# Designing a nanobody against a DUF4262 domain-containing protein

Target, a DUF4262 domain-containing protein: MRDIDDFLRRQDQIIDTTGWAVTHVLPTDDDPDTTAPFAYTVGLTAHDYPELIAAGLPPEVAHSLLNDLARRVYDKAERFAHGQSISDLIAGYDAVIIDGPPTDELLPAMAINRYGRDQIRLQQMVRPDQKGRFPWDNGYSFDPHAQPLIAQL

Starting nanobody (numbered sequentially along the chain): QVQLAESGGGLVQAGGSLRLSCAASGRTSLILSMGWFRQAPGKERDFVAGISLYSGSTYYADSVKGRFTITRDNYKNTLYLQMDSLKPEDTAVYYCKGTNTVGPDFEEEDVWGQGTLVTVSS

Computed backbone of the complex, before any changes:
Amino acid sequence: MRDIDDFLRRQDQIIDTTGWAVTHVLPTDDDPDTTAPFAYTVGLTAHDYPELIAAGLPPEVAHSLLNDLARRVYDKAERFAHGQSISDLIAGYDAVIIDGPPTDELLPAMAINRYGRDQIRLQQMVRPDQKGRFPWDNGYSFDPHAQPLIAQL
Amino acid sequence: QVQLAESGGGLVQAGGSLRLSCAASGRTSLILSMGWFRQAPGKERDFVAGISLYSGSTYYADSVKGRFTITRDNYKNTLYLQMDSLKPEDTAVYYCKGTNTVGPDFEEEDVWGQGTLVTVSS
């Protein structure tokens, strides 16, 4: 009881102060081995923007990258289009933004709880493989289950 | 690339204080943690203090606990080391270190500053 109440209070304070917080969803021992970790923002919905989501990243990396993107949206008024390449997020590589609804694999439960499912839209930052190819490209070399997608391009 | 630049070293009498700064520039969103190390003449480079940029947790070598404080200013991308109650054995070149990630698999890479000399006279 104390730990979850402290977490929610701190998250609310961060959202009130900064405009968003990052929530992490990590697999448990009960989850299938192929379950991908993911992280998402909570707060951008209140400012008429999709929540940002990233899957299959170490928590520290997801945290840093989502805060970078959210800062561009919230503080710098940047907007990302579906299919947009971002060349200044991963050194030497492009990432791609895709739009889509929540899925069973990528369910932003804390954002849904805060704003209601009908209000939630997502933008996912999708990373490439070592040759700059994406899951929808021929020859993509990473395990596609390691980065589940909210949409298909 | 991330680049690190230290400042604030100098000569101080025992019992005195110094504040070291480490300015990070470049793509700092890829830095996972930062810390301070030191190398006294004729010795190996030793850990002094560290901070996780994800959790905010701080870590200290036993020899500096209670005397040194590591902090970070996120807006300036600057790491600080406040050194109080300085002793002659604290004399060393102090290095700032960042643990960075590279590539789409986010492999870890260490980045080091050039170092700043701290001399504590008795």

All structures and effects on binding here are computed predictions, and none has been confirmed by experiment.

## 1. Candidate R27L

The nanobody's R27, in CDR1, rests against target D88 and L89, hydrogen-bonds to the D88 backbone, and sits near the like charge of target R72.

The R27L mutation is predicted to boost affinity for the target, and it enters the working design. Leucine gives up the hydrogen bond and lies against D88 and A91. Removing the repulsion with R72 while keeping a nonpolar surface probably outweighs that loss.

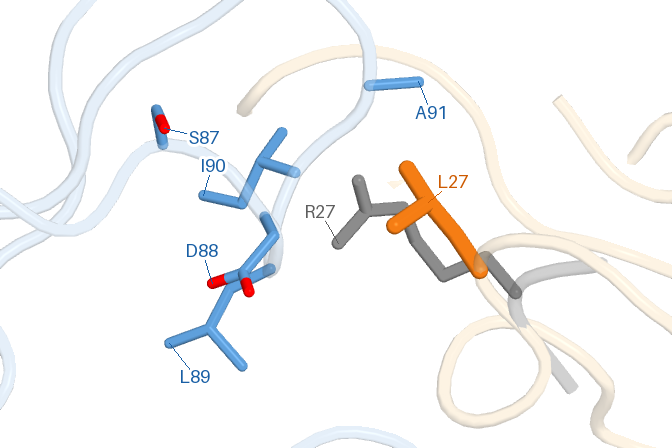
R27L beside target D88, L89 and A91, with the old side chain gray, the new one orange and target residues blue. Throughout, dashed lines are the polar contacts of just the one model drawn; only those that persist from model to model count as bonds in the text.

## 2. Candidate G103S/P104W

In CDR3, G103 grazes target I90 and Y93. P104 nestles against target Y93, P128, D129, Q130 and F142, and its backbone hydrogen-bonds to R127.

What this variant does to predicted binding, relative to the working design, is reduce it. No reliable bound structure emerges. Glycine and proline both shape loops, so replacing them may disturb the CDR3 tip, though their effects cannot be separated here.

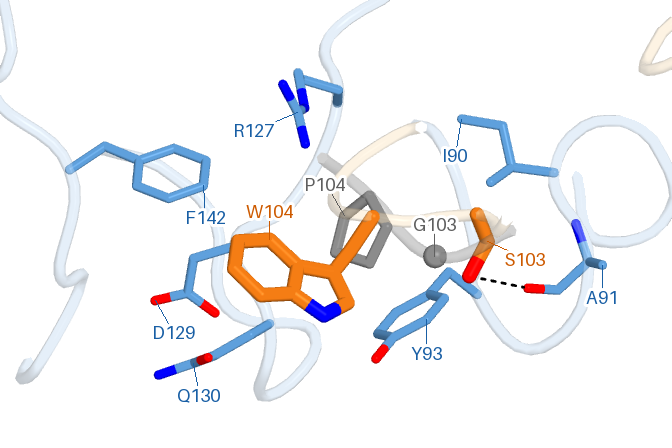
G103S/P104W with target I90, Y93, R127 and F142.

## 3. Candidate L32M/G103E

L32 in CDR1 leans on E60 and V61 of a target helix, while G103 lightly brushes target I90 and Y93.

With L32M/G103E under evaluation, the result is a much looser predicted binder than the working design, with no dependable placement on the target. Methionine is a fairly conservative replacement, which makes a charge beside nonpolar I90 the more natural suspect, but either substitution could be responsible.

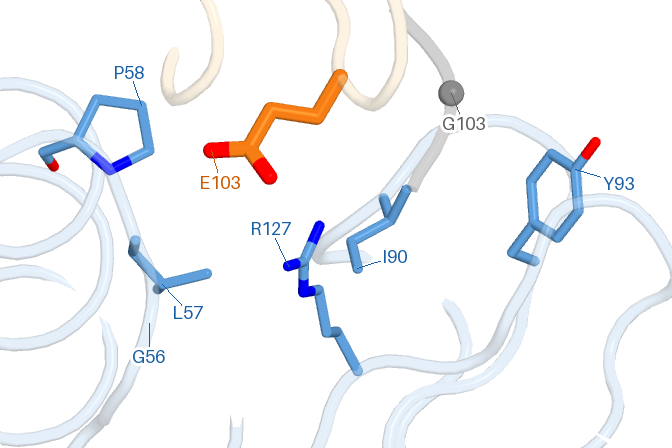
G103E laid onto the earlier design's pose, near target L57, I90, Y93 and R127.

## 4. Candidate P104W

This time only P104 changes, at its site among target Y93, F142 and the R127 to Q130 loop.

With P104W, binding to the target drops sharply, per the model, and the docking becomes uncertain. In this sequence, the nanobody apparently cannot accommodate the bulky indole, the loss of proline's backbone constraint, or both.

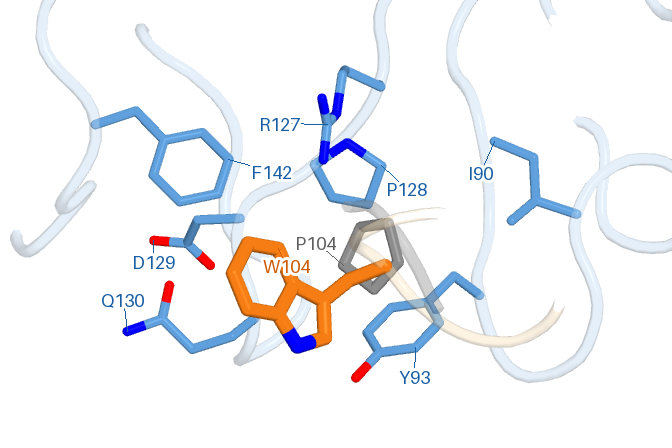
P104W with target Y93, R127, P128, Q130 and F142.

## 5. Candidate Y54L/T101W

Y54 in CDR2 covers target P59, E60 and H63. T101 in CDR3 only just reaches target V61.

The Y54L/T101W mutations are predicted to compromise affinity severely, and they leave no trustworthy complex to inspect. Leucine lacks tyrosine's flat face, and tryptophan may be too large for the space beside V61. The pair does not reveal which matters more.

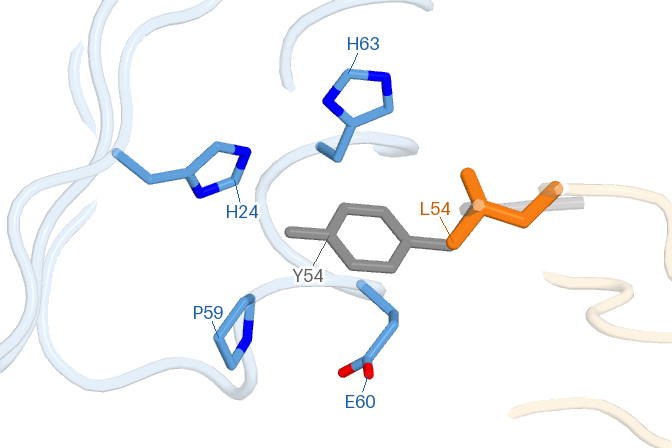
Y54L with target H24, P59, E60 and H63.

## 6. Candidate F106L

F106 in CDR3 sits in a hydrophobic patch formed by target L57, V61, L65 and I90.

Relative to the working design, F106L greatly reduces predicted binding, and the nanobody has no convincing position on the target. Since this is a lone substitution, it suggests that hydrophobicity is not enough here. The patch probably needs the reach and flat shape of the aromatic ring.

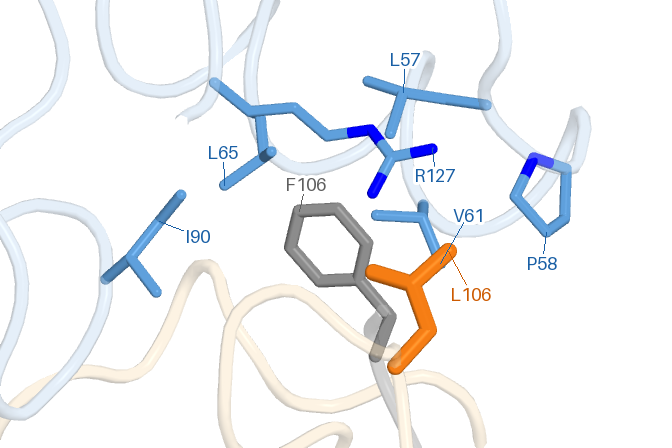
F106L with target L57, V61, L65 and I90.

## 7. Candidate T101V/P104G

T101 skims target V61, and P104 lies against target Y93, F142 and the R127 to Q130 loop.

The T101V/P104G nanobody comes out as a far looser predicted binder than the working design, with its orientation unresolved. Valine is about the size of threonine, whereas glycine removes the packing surface at 104 and loosens the backbone. That makes P104G the likelier cause, although it is not tested alone.

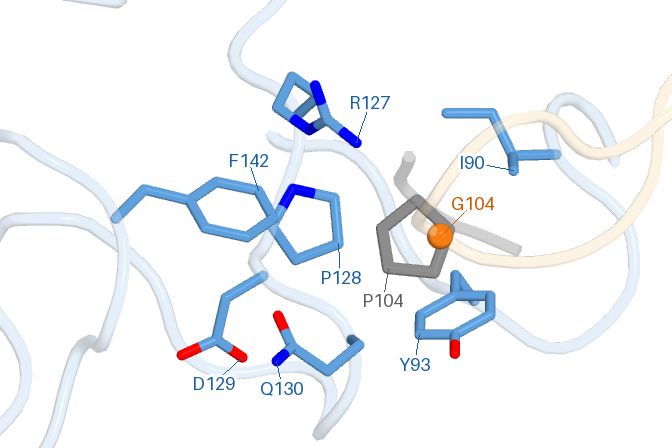
P104G with target Y93, R127, P128, Q130 and F142.

## 8. Candidate L32Q/G103V/P104E

L32 contacts target E60 and V61, G103 grazes target I90 and Y93, and P104 occupies the site beside target D129 and F142.

With all three replaced, modelled binding falls steeply and no credible arrangement appears. Glutamine puts a polar group against V61, valine restricts the loop, and glutamate could be repelled by D129. Any of these might contribute.

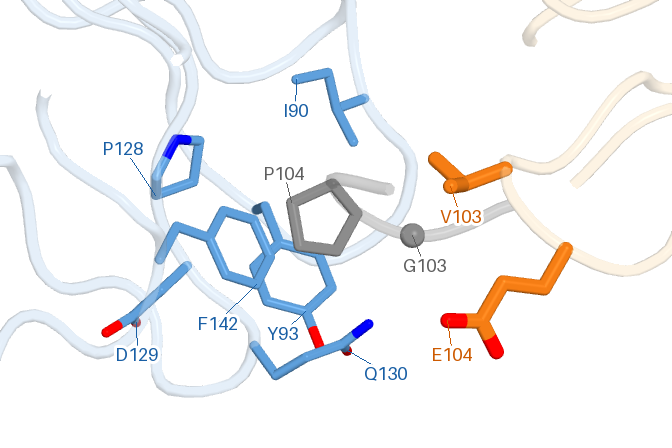
G103V/P104E laid onto the earlier design's pose, near target I90, Y93, D129 and F142.

## 9. Candidate N100Y

N100 in CDR3 makes no consistent contact with the target.

The N100Y mutation is predicted to leave affinity about where it was, so the working design keeps asparagine. Tyrosine does not engage the target either, which fits the lack of effect.

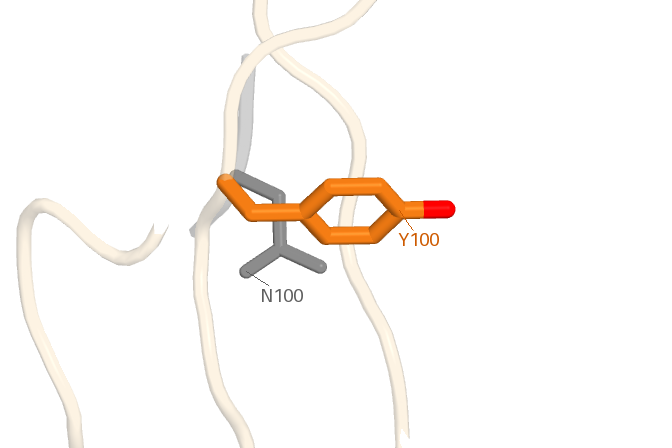
N100Y, with no target residue close enough to be drawn.

## 10. Candidate L30G/T99V/P104W

L30 in CDR1 brushes target L89 and A91, and T99 in CDR3 has no lasting target contact. P104 still sits by target Y93, F142 and the R127 to Q130 loop.

What this variant does to predicted binding is improve it, and all three substitutions join the working design. W104 spreads across target L65, I90, Y93, A95, M125, R127 and P128. It keeps the backbone hydrogen bond to R127 and adds a hydrogen bond to the Y93 backbone. G30 grazes target S64 and L89, while V99 stays off the target.

Elsewhere, the nanobody's framework Y75 meets target D75, F106 trades target L65 for P58 and R127, and D105 loses its hydrogen bond to target Q130.

P104W alone was strongly unfavorable, so its effect depends on L30G, T99V or both. They may let the loops settle in a way that accommodates the indole.

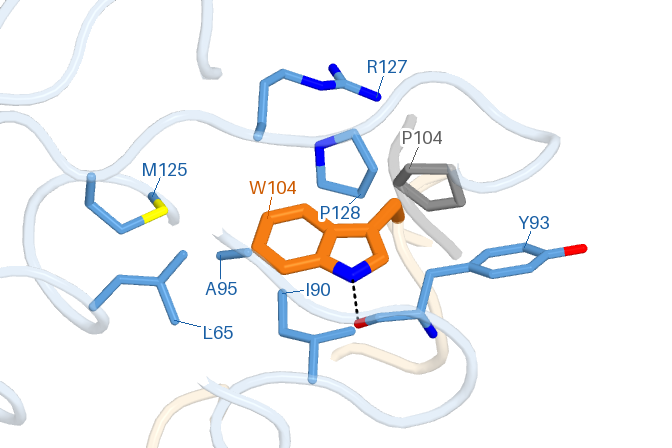
P104W with target L65, I90, Y93, M125 and R127.

## 11. Candidate T101A/D105N

In CDR3, T101 now lightly touches target V61 and I90, and D105 has no steady partner.

Evaluating T101A/D105N gives a tighter predicted binder than the working design, so both are kept. A101 grazes V61 and N105 grazes target R127. W104 shifts onto target Q130 and F142, giving up L65, I90 and its hydrogen bond to Y93, while F106 regains L65.

A smaller residue at 101 and the removal of an unpaired charge may help CDR3 seat itself, but neither substitution can be credited separately.

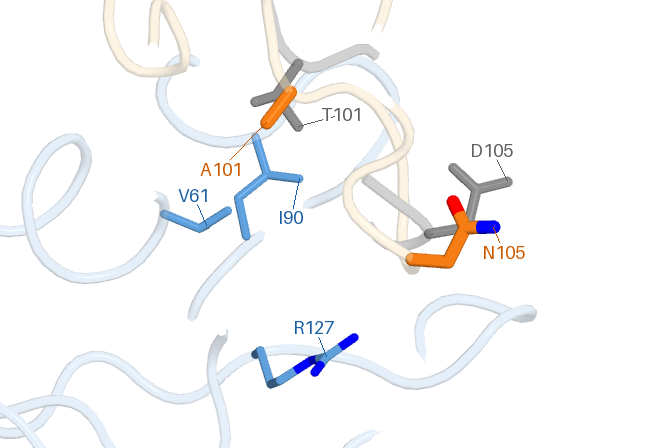
T101A/D105N with target V61, I90 and R127.

## 12. Candidate N105A/F106L

N105 makes only glancing contact with target R127. F106 is held by target L57, V61, L65, I90 and R127.

With N105A/F106L, binding drops a long way, per the model, and the complex is poorly defined. This echoes F106L alone, so losing the ring is probably explanation enough. It says little about alanine at 105.

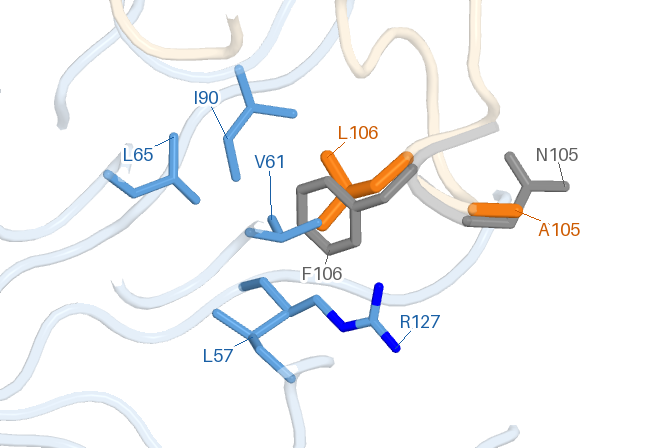
N105A/F106L with target L57, V61, L65, I90 and R127.

## 13. Candidate V102K/F106V

V102 in CDR3 rests on target A91, and F106 fills the patch around target L57, V61, L65 and I90.

The V102K/F106V mutations are expected to weaken affinity greatly, and no reliable binding mode is found. Valine would fill the patch even less than leucine does. Lysine also brings a charge to a nonpolar contact, though its share of the loss is unknown.

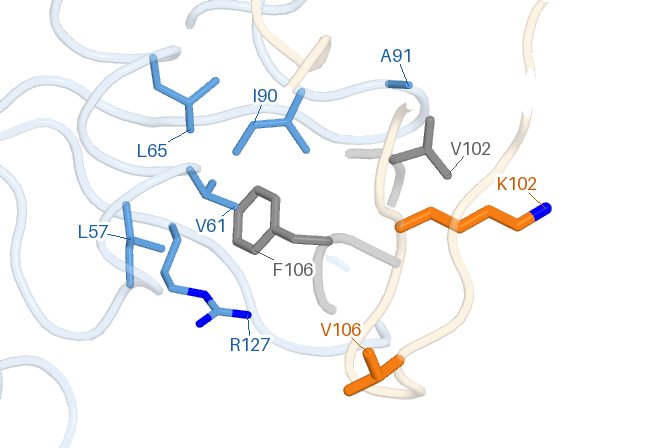
V102K/F106V laid onto the earlier design's pose, near target L57, V61, L65, I90 and A91.

## 14. Candidate N100Y

N100 still has no steady contact with the target, but the loops around it have changed since candidate 9.

What N100Y now does to predicted binding is improve it, and it joins the working design. Y100 itself remains off the target. The nanobody's G30 gains a backbone hydrogen bond to target S64, and A101 settles against target V61. S29 loses its backbone hydrogen bond to S64 and its packing on target D68, and L27 comes away from target L89.

The gain looks indirect, perhaps through loop positioning, and the contacts do not fully explain it.

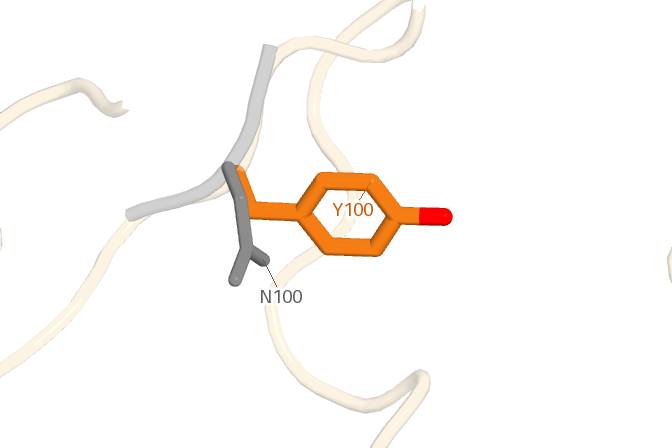
N100Y, with no target residue near enough to appear.

## 15. Candidate I31P

I31 in CDR1 hydrogen-bonds through its backbone to target S64.

The I31P nanobody is a much looser predicted binder than the working design. P31 merely brushes S64. Proline has no backbone NH to donate and restricts the loop's shape, either of which could break the bond. The nanobody's T28 and S29 form new hydrogen bonds to target D68, but these apparently do not compensate, and S29 and A101 lose their packing on target L89 and V61, respectively.

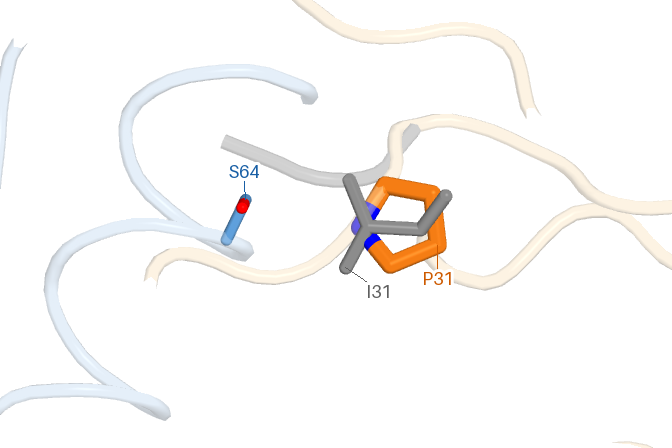
I31P beside target S64.

## 16. Candidate S29T/G103E

S29 in CDR1 lies against target L89 and hydrogen-bonds to its backbone. G103 skims target I90, A91 and Y93.

With S29T/G103E, modelled binding falls sharply, and the nanobody cannot be placed with confidence. Threonine keeps the hydroxyl, but its methyl group may crowd L89. G103E also appeared in candidate 3, which adds to the suspicion against it without isolating it.

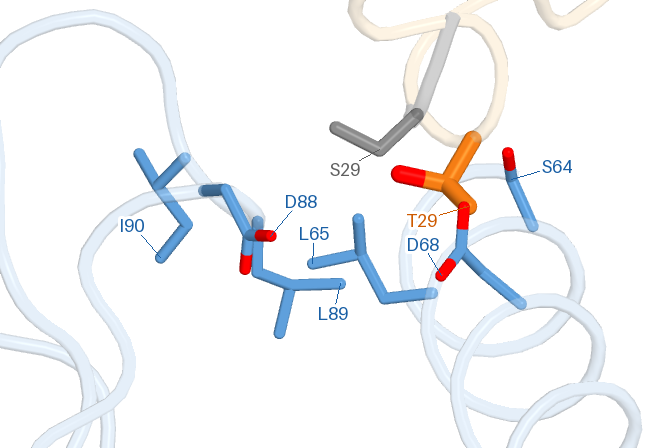
S29T laid onto the earlier design's pose, near target S64, D68, D88 and L89.

## 17. Candidate L53I/G103A

L53 in CDR2 just reaches target H63, and G103 lies close to target I90, A91 and Y93.

The L53I/G103A mutations are predicted to cost a great deal of affinity, again without a dependable structure. Both are chemically modest. Every candidate replacing G103 has fared worse, suggesting tight space or a backbone shape that needs glycine, but each also carried another substitution.

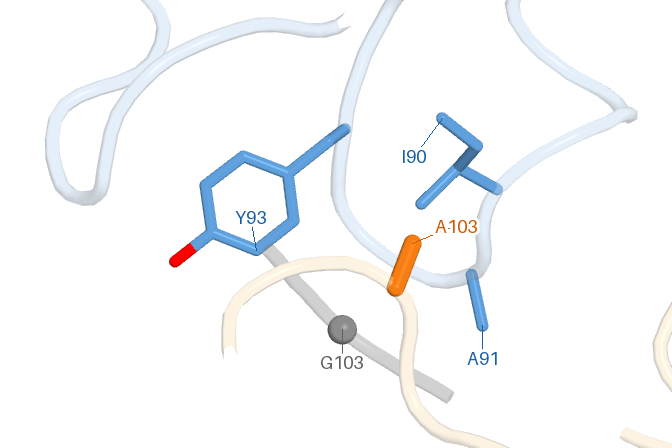
G103A laid onto the earlier design's pose, near target I90, A91 and Y93.

## 18. Candidate Y54K

Y54 in CDR2 now lies across target H24, P59, E60 and H63.

What Y54K does to predicted binding is reduce it, so tyrosine stays. Lysine touches the same residues, but no salt bridge to E60 appears. A flexible chain probably fits against the proline and histidine rings less well than a flat aromatic one.

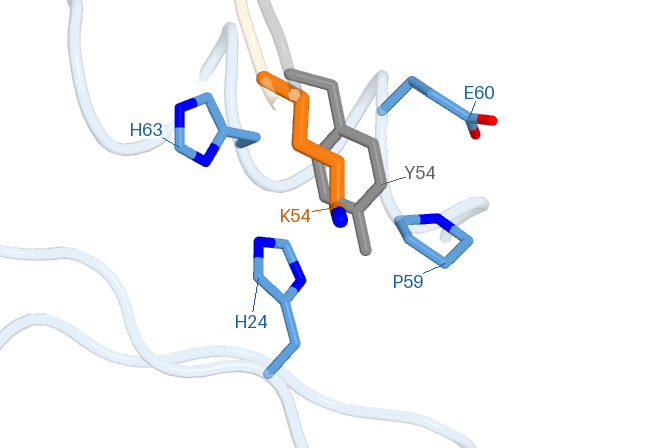
Y54K with target H24, P59, E60 and H63.

## The final design and what the target wants

The best design overall is candidate 14, carrying R27L/L30G/T99V/N100Y/T101A/P104W/D105N. Its predicted binding is far better than that of the starting nanobody, and its interface is modelled with confidence.

Final sequence: QVQLAESGGGLVQAGGSLRLSCAASGLTSGILSMGWFRQAPGKERDFVAGISLYSGSTYYADSVKGRFTITRDNYKNTLYLQMDSLKPEDTAVYYCKGVYAVGWNFEEEDVWGQGTLVTVSS

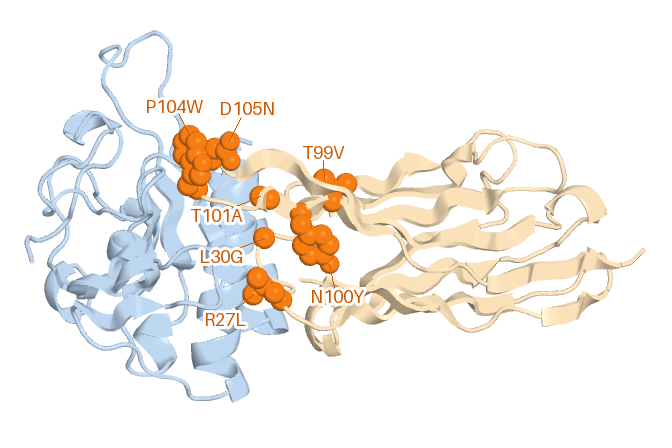
The whole final complex, with the target pale blue, the nanobody pale orange and side chains that differ from the start as orange spheres.

The predictions favor aromatic anchors in CDR3. F106 fills the hydrophobic patch of target L57, V61, L65 and I90. W104 lies against target Y93, Q130 and F142, with a backbone hydrogen bond to R127, but is favored only in designs that also carry G30 and V99. Around these anchors, the preferred loop has tyrosine at 100, small A101 against target V61, glycine at 103 and neutral N105, although only Y100 is tested alone.

In CDR1, the predictions favor leucine over arginine at 27, near target R72, and a backbone at 30 and 31 that can hydrogen-bond to target S64. S29 on target L89 and L32 on target E60 and V61 support this side. In CDR2, aromatic Y54 suits the surface around target P59 and H63, while framework Y75 adds a contact with target D75.

The predictions argue against smaller aliphatic residues at 106, proline at 31, lysine at 54 and, less certainly, any side chain at 103. They also favor judging substitutions in context, since both P104W and N100Y behave differently once other loop residues change.